Biochemist: The target is a 4'-phosphopantetheinyl transferase domain, from an enzyme family that activates carrier proteins. What is the site like for our 66-residue minibinder?

Target sequence: MLGNDIVDLGLAKTQSNWRRRNYLDKIFTAEEKLLITSSQKPDEMVWLLWSMKEAAYKIYNRKTGIRSFAPTSLRCIIHPDTNQTFGEVHIEGHTYFTKSDIYTHYLHTIATAEAVHLNCTHIAIYKAPDHLFDYKSTKPGCVSHHGQFLALVYELQS

Starting binder: RPTEEEVLEIGEREAREISERTGSELLEFDPKIFFDDDDIDAVFFSLLFLTEEGNLRSYRVWIDFD

Predicted complex (target, then binder):
């Protein structure tokens, strides 16, 4: 099982309604807020942590059928010395492993239940995709969209 | 604090306003409802539209009910 989340960083910068309303307390733990405030790029850290929670939650929800979403109960850990690429999300005794790619215009995070599976994926990201593109028929393991970006993640069969 | 029905109505109104403003057509509506105990505390809507140019465009709307 795969989870993902893509963030259009350009659009996120212009949508200040939830950021300026100090939604950090509703979404992030005290430890995560410390990561955000101590970062040289706090906006980027917010979206990194958010995308980790979203990606992991997709797996958790699919496996457990639990419908409540309580972001402060999803605890993110960013692995040291990985340039913010790898991390974990802990949800109700479950652990999910994440891999994130951060670019100028978008950020994309994938999550898996087993760390070894992070390298067994194919990621396809499209900018302003055509509606006639039937991405659902390609049967991706997970799908995320934000702003002008569409991200598809497939399990590799080797 | 709103009911789930009221939250969905808010999301539908937001989608109609975006559709009317941009001339786009709503394709997908995906609410993510946040709870504080048994009360709805916030909602995060993911909305997928078809633009007049025929492209897909996604919006995310955050609403705090405090």
């Amino acid at each position: 099982m795969l989870g993902n989340d893509i963030v259009d960083l350009g659009l996120a910068k212009t949508q200040s309604n939830w950021r300026r309303r100090n939604y950090l307390d509703k979404i992030f733990t005290a430890e995560e807020k410390l990561l955000i405030t101590s970062s040289q790029k706090p906006d980027e850290m917010v979206w990194l942590l958010w995308s980790m929670k979203e990606a992991a939650y997709k797996i958790y929800n699919r496996k457990t059928g639990i419908r409540s979403f309580a972001p402060t109960s999803l605890r993110c850990i960013i692995h040291p010395d990985t340039n913010q690429t790898f991390g974990e999300v802990h949800i109700e005794g479950h652990t999910y492993f994440t891999k994130s790619d951060i670019y100028t215009h978008y950020l994309h995070t994938i999550a898996t239940a087993e760390a070894v599976h992070l390298n067994c994926t194919h990621i396809a990201i499209y900018k302003a995709p055509d509606h006639l593109f039937d991405y659902k028929s390609t049967k991706p393991g997970c799908v995320s969209h934000h702003g002008q970006f569409l991200a598809l993640v497939y399990e590799l069969q080797s | 604090r709103p009911t789930e029905e009221e939250v969905l109505e808010i999301g539908e109104r937001e989608a109609r306003e975006i559709s009317e403003r941009t001339g786009s057509e709503l394709l997908e509506f995906d609410p993510k409802i946040f709870f504080d105990d048994d009360d709805i505390d916030a909602v995060f809507f993911s909305l997928l539209f078809l633009t007049e140019e025929g492209n897909l465009r996604s919006y995310r709307v955050w609403i705090d009910f405090d």

Structural biologist: It spans target helices bearing Lys26, Trp50 and Glu54, strands bearing Asp5 and His145, and loops around Phe69 and His131. All structures here are computed, and every verdict on binding is a prediction from a modelled interface, not a measurement.

Biochemist: Changes are always to the binder, and the partners we name are the target's. What about G54Y+D66Y?

Structural biologist: Gly54, on the binder's third strand, makes a backbone hydrogen bond with His131; Asp66, at its tail, forms a salt bridge with Lys26. The variant ranks lower than the start. It has no reliable pose, though lost charge or added bulk could be responsible.

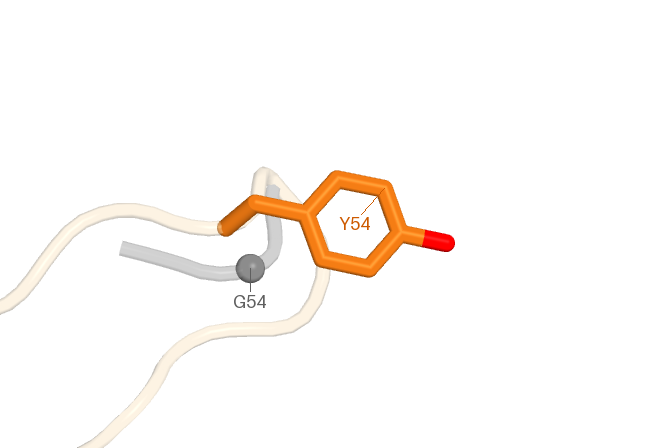
G54Y overlaid on the earlier pose, with no target residue near enough to draw; close-ups show old side chains gray, new ones orange and target residues blue. Dashes in these pictures mark polar contacts in a single prediction; the text follows the consensus of the predictions, so the two can differ.

Biochemist: And R57K+S58M+R60A, along that strand?

Structural biologist: Arg57 touches Gly147, and Ser58 hydrogen-bonds to His145 and Gly147. Arg60 pairs with Asp5 and bonds to the Ile6 and His145 backbones. This is expected to be a weaker binder. Its placement is uncertain, perhaps because alanine cannot supply arginine's polar network.

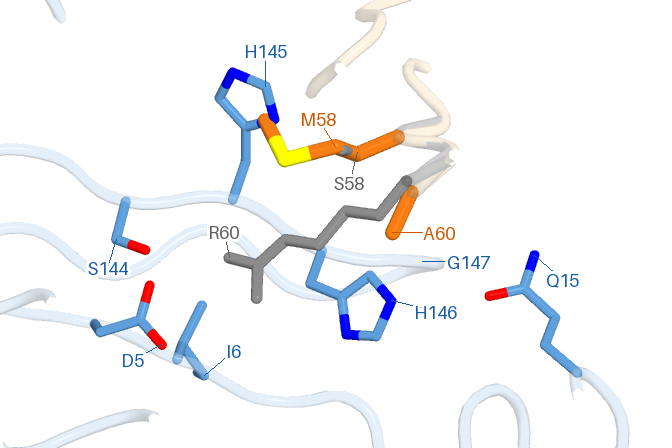
S58M+R60A overlaid on the earlier pose, near target Asp5, Ile6 and His145.

Biochemist: How does L47I+L48E+R60I fare?

Structural biologist: On the second strand, Leu47 grazes His145 and Leu48 rests against it; Arg60 holds Asp5. The modelled interface deteriorates. No clear pose emerges, and either losing arginine or charging a nonpolar contact might explain that.

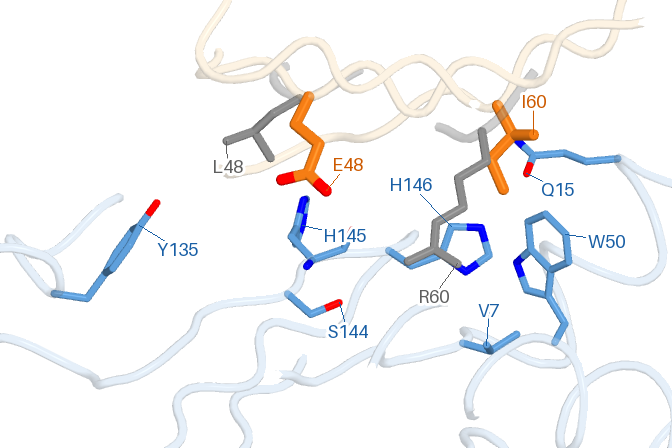
R60I+L48E, with target Trp50, Tyr135 and His145.

Biochemist: What happens with D41W+F44V?

Structural biologist: Also on the second strand, Asp41 pairs with Lys26 and Phe44 lies against Trp50. The ranking is essentially unchanged, so the start remains the incumbent. Trp41 touches Lys26 without a salt bridge, and Val44 has no lasting partner. Binder Leu48 gains Tyr135, which may offset losses here and elsewhere.

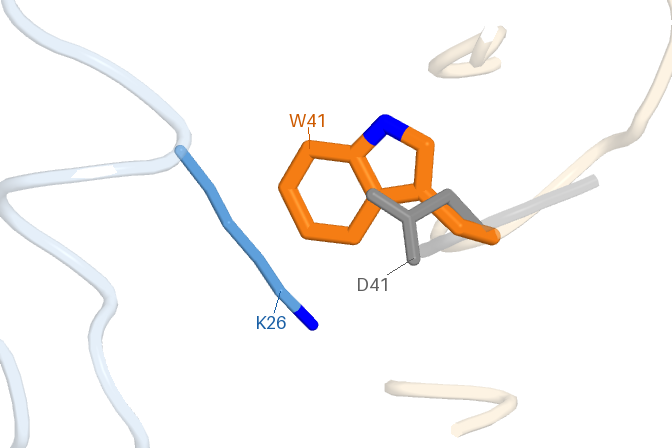
D41W beside target Lys26.

Biochemist: And L56V+R60A?

Structural biologist: Leu56 bonds to the Pro129 backbone and sits against Pro129 and His131; Arg60 bridges to Asp5. The pair is predicted to diminish binding. The pose is unresolved, and Arg60 is a recurring suspect, though valine's shorter reach could contribute.

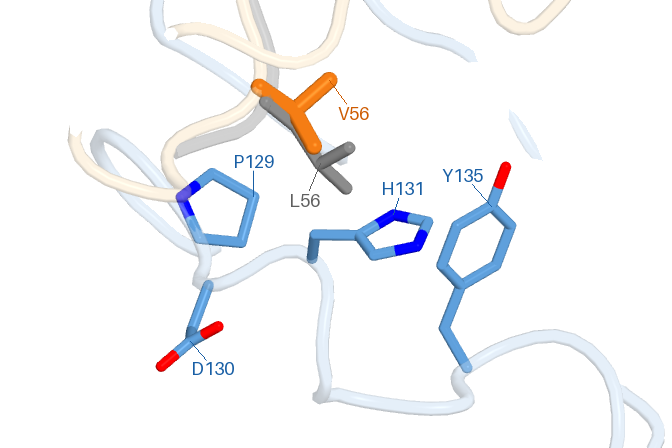
L56V overlaid on the earlier pose, near target Pro129 and His131.

Biochemist: What about L27F+K32M+F34E, on the first strand?

Structural biologist: Leu27 has no regular partner. Lys32 pairs with Glu54 and touches Phe69, while Phe34 nestles among Trp50, Phe69 and Pro71. The combination is expected to hurt. No dependable pose results, plausibly because it removes a salt bridge and puts an acid in a hydrophobic patch.

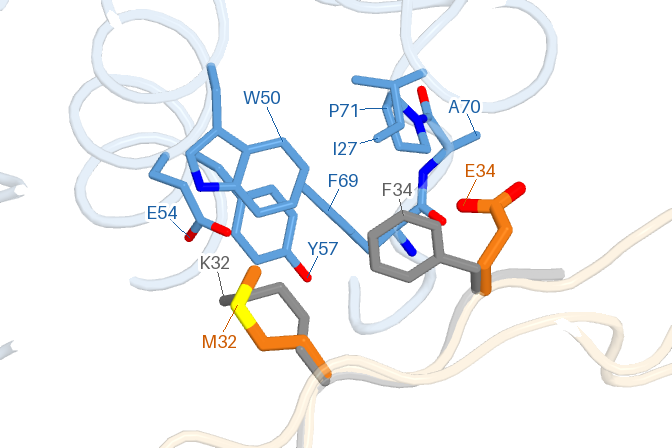
K32M+F34E overlaid on the earlier pose, near target Glu54, Phe69 and Pro71.

Biochemist: And E28K+K32R, on the same strand?

Structural biologist: Glu28 hydrogen-bonds to Tyr135 and pairs with Lys136; Lys32 meets Glu54 and Phe69. The modelled interface improves, making this the incumbent. Lys28 makes no persistent contact, while Arg32 keeps Glu54 and lies against Tyr57. Binder Asp64 and Asp66 gain hydrogen bonds to Asn22. Arginine's flat, charged tip may suit an acid beside an aromatic ring, but neither change is isolated.

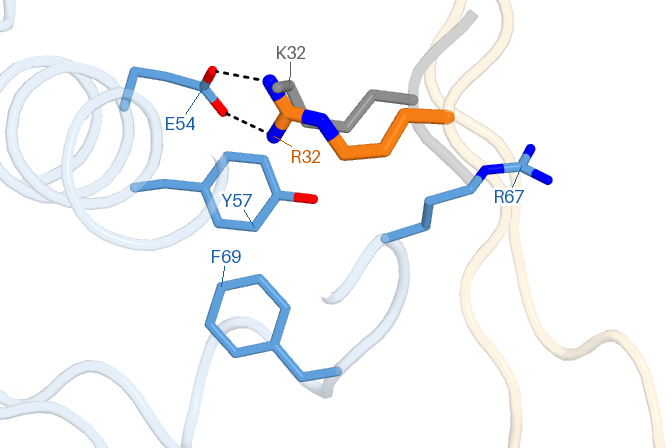
K32R with target Glu54, Tyr57 and Phe69.

Biochemist: From there, what does F35W+F44R+D66S do?

Structural biologist: Phe35 touches Ser68, Phe44 touches Trp50, and Asp66 engages Asn22 and Lys26. It ranks below the incumbent. Trp35 keeps Ser68, Arg44 trades Trp50 for a salt bridge with Glu54, and Ser66 only brushes Lys26. The new charge pair apparently cannot cover the losses, which include binder Asp64's bond to Asn22.

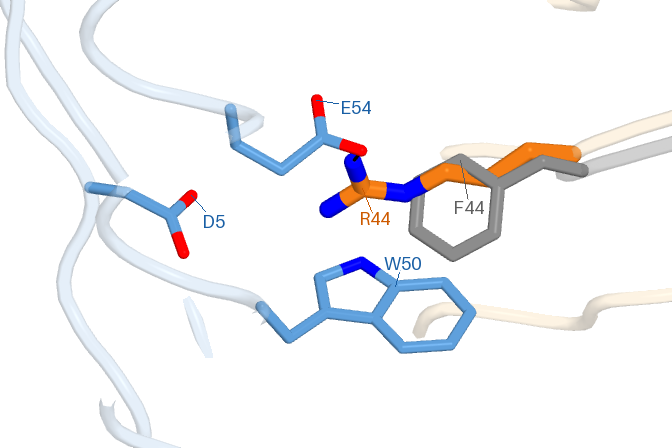
F44R with target Asp5, Trp50 and Glu54.

Biochemist: And G54E+N55Y+R60Y?

Structural biologist: Gly54 bonds to His131, Asn55 rests on Ala128 and Pro129, and Arg60 links Asp5, Ile6 and Ser144. Predicted binding falls sharply. The model cannot place this variant reliably; crowding at the loop and losing arginine's charge are both possible causes.

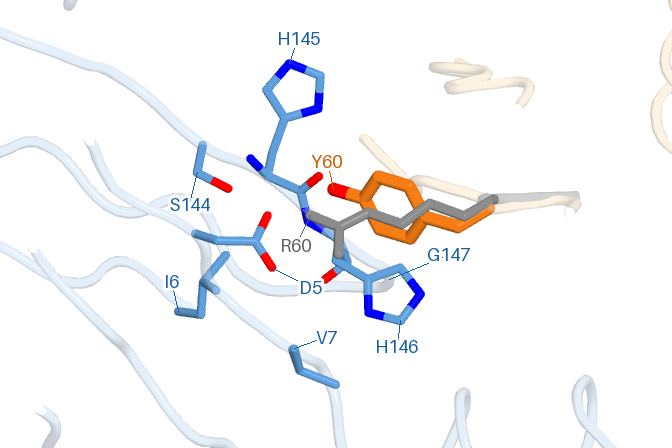
R60Y overlaid on the earlier pose, near target Asp5, Ile6 and Ser144.

Biochemist: How about F35Y+L50V+S58A?

Structural biologist: Phe35 contacts Ser68, Leu50 contacts His131, and Ser58 hydrogen-bonds to the backbone from His145 to Gly147. This is expected to be a much stronger binder, and all three changes carry forward. Tyr35 loses steady contact and Val50 retains His131. Ala58 fits against His145 and His146, keeping the backbone bond to Gly147. Smaller side chains may let the strands seat closer, though the credit cannot be divided.

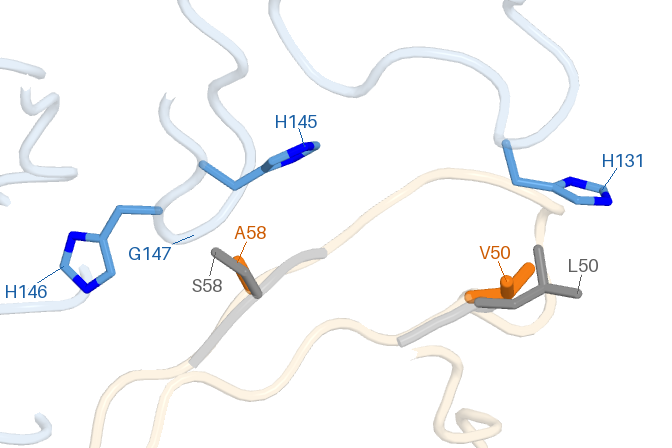
S58A+L50V with target His131, His145, His146 and Gly147.

Biochemist: What comes of E17K+F34M?

Structural biologist: Glu17, on the binder's helix, has no stable partner; Phe34 now touches Phe69 and Pro71. The pair is predicted to boost binding and joins the incumbent. Lys17 stays unengaged, while Met34 keeps both partners and adds Lys26. Binder Trp62 and Asp64 gain contacts with Lys26 too, and Arg32 with Phe69. Flexible methionine may fit the patch better, although a charge effect from Lys17 remains possible.

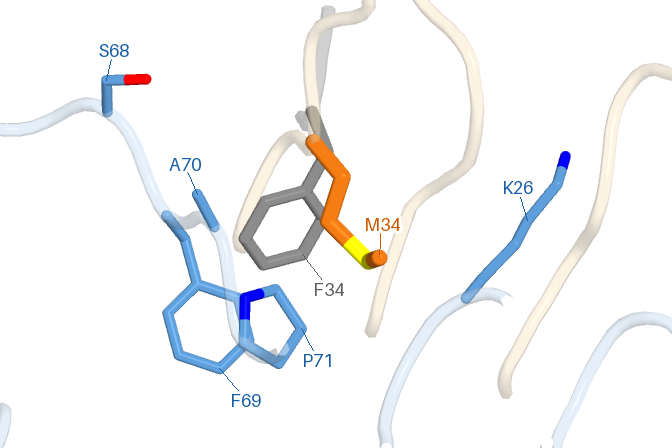
F34M with target Lys26, Phe69 and Pro71.

Biochemist: And R32V+W62M+D66Y?

Structural biologist: Arg32 engages Glu54, Tyr57 and Phe69. Trp62, on the third strand, covers Tyr23, Lys26 and Ile27, and Asp66 pairs with Lys26. The modelled interface deteriorates badly. No trustworthy pose remains, perhaps because salt bridges and a broad ring disappear together.

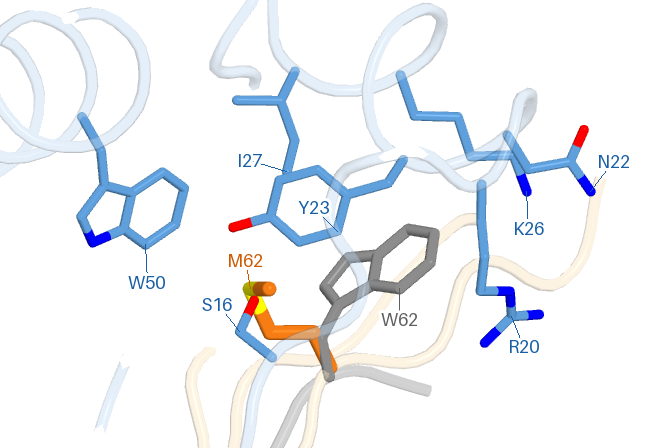
W62M overlaid on the earlier pose, near target Tyr23, Lys26 and Ile27.

Biochemist: What about R57F+W62Y?

Structural biologist: Arg57 touches Gly147; Trp62 spans Tyr23, Lys26 and Ile27. The variant ranks about level, and the incumbent stays. Phe57 adds Leu11 and Gln148, whereas Tyr62 keeps only Tyr23. Gains and losses may cancel.

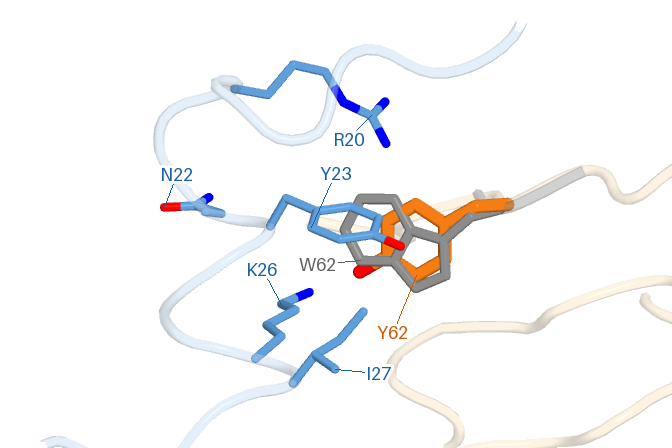
W62Y with target Tyr23, Lys26 and Ile27.

Biochemist: And L56Y+A58Q+D66N?

Structural biologist: Leu56 lies against Pro129 and His131, Ala58 against His145 and His146, and Asp66 pairs with Lys26. These are expected to hurt considerably. Tyr56 adds Asp130, Tyr135 and His145, Gln58 keeps alanine's partners, and Asn66 hardly reaches Lys26. Extra contacts need not mean a better fit: crowding or the lost charge may outweigh them.

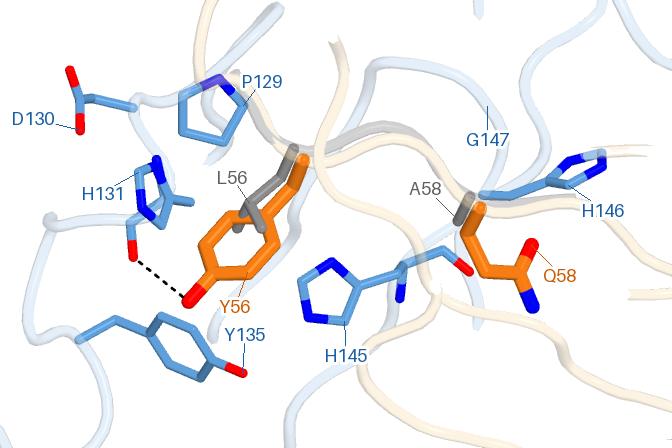
L56Y+A58Q with target Pro129, His131, Tyr135 and His145.

Biochemist: How does L56F+R60F+W62T do?

Structural biologist: Leu56 meets the Pro129 loop, Arg60 the Asp5 region, and Trp62 the Tyr23 helix. It ranks far lower. The pose is uncertain, possibly because contacts are disturbed all along the third strand.

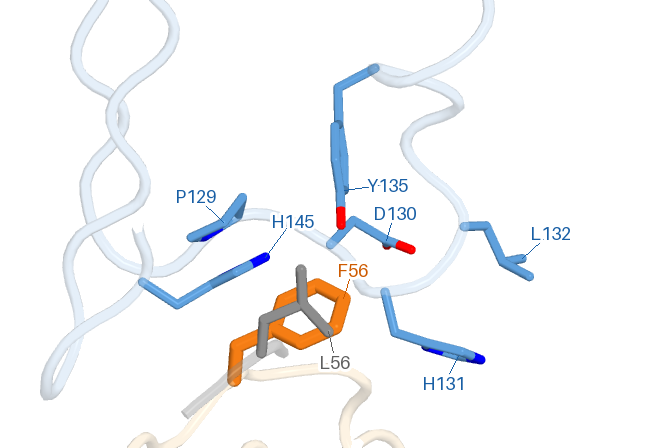
L56F overlaid on the earlier pose, near target Pro129 and His131.

Biochemist: And F44I+R57F?

Structural biologist: Phe44 rests on Trp50, Arg57 on Gly147. A much weaker binder is predicted, with no convincing pose. Losing the ring at 44 might matter, but valine there and Phe57 each appeared in neutral rounds, so the contacts don't explain the drop.

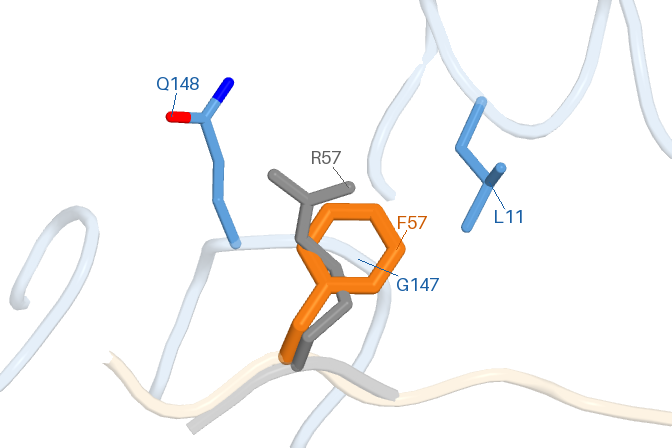
R57F with target Leu11, Gly147 and Gln148.

Biochemist: What about D64S+D66G?

Structural biologist: Both aspartates form salt bridges with Lys26. Replacing them is predicted to diminish binding. Ser64 still touches the lysine and Gly66 scarcely does, while binder Met34 and Asp41 lose contacts with it. The acids probably help hold Lys26 in place.

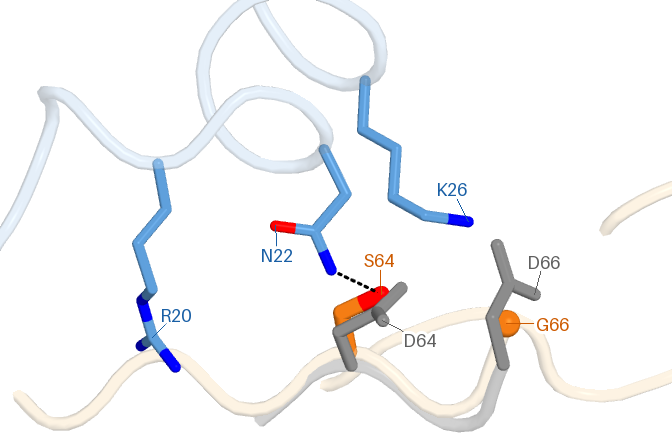
D64S+D66G with target Arg20, Asn22 and Lys26.

Biochemist: And G54Y+R60T+W62I?

Structural biologist: Gly54 bonds to His131, Arg60 pairs with Asp5, and Trp62 covers Tyr23, Lys26 and Ile27. The modelled interface deteriorates steeply. No pose is well defined; the shorter, branched residues presumably cannot reach as arginine and tryptophan do, and Tyr54 may contribute.

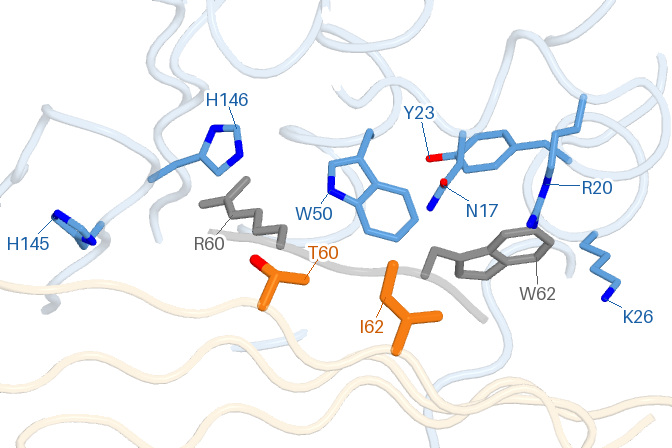
R60T+W62I with target Tyr23, Lys26, His145 and His146.

Biochemist: What does A58L+D66E do?

Structural biologist: Ala58 sits against His145 and His146; Asp66 pairs with Lys26. The variant ranks lower. Leu58 keeps alanine's partners, but Glu66 finds no steady one, and binder Asp64 switches its salt bridge from Lys26 to Arg20. Leucine may be too bulky, or glutamate too long.

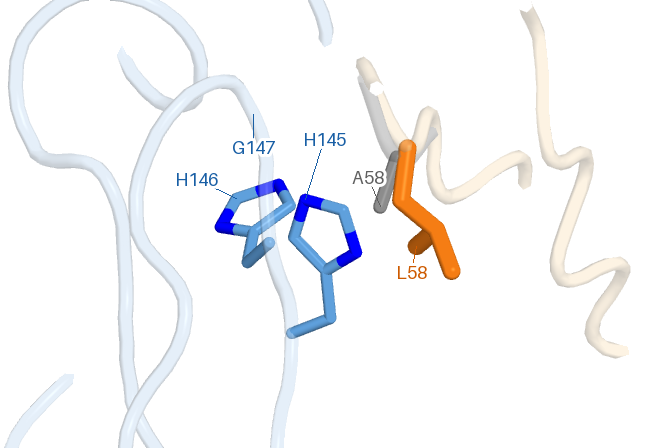
A58L with target His145, His146 and Gly147.

Biochemist: Which design comes out best overall?

Structural biologist: The one carrying E17K+E28K+K32R+F34M+F35Y+L50V+S58A. It ranks far above the start, with a confidently predicted interface.

Final binder: RPTEEEVLEIGEREARKISERTGSELLKFDPRIMYDDDDIDAVFFSLLFVTEEGNLRAYRVWIDFD

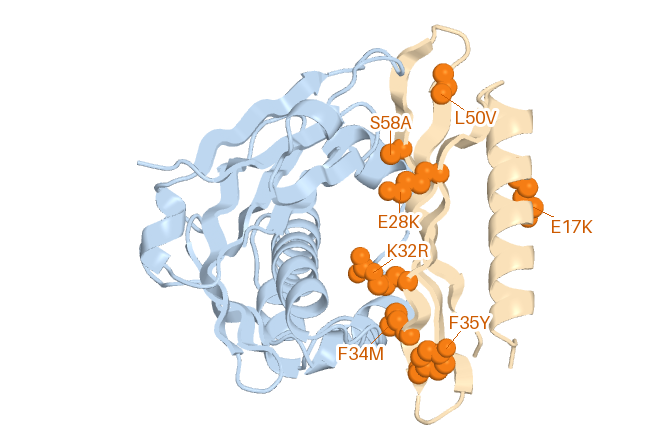
The final complex, with the target pale blue, the binder pale orange and side chains that differ from the start as orange spheres.

Biochemist: So what does this target want?

Structural biologist: The predictions favor a third strand that makes backbone bonds to the target's His131, Pro129 and Gly147, using binder Gly54, Leu56 and a small Ala58. They favor Arg60 facing the target's Asp5: every variant without it ranks lower, though it never changes alone. Binder Arg32 suits the target's Glu54 and Tyr57, and aspartates at 41, 64 and 66 surround the target's Lys26, although 41 seems negotiable.

For packing, they favor binder Met34 against Phe69 and Pro71, Phe44 against Trp50, Leu48 against His145, Val50 against His131, and an aromatic at 62 against Tyr23. Since the changes come in groups, the warnings are inferences: avoid bulk at 54, 56 and 58, acids at 34 and 48, and stripping away the charges at 32, 60, 64 and 66.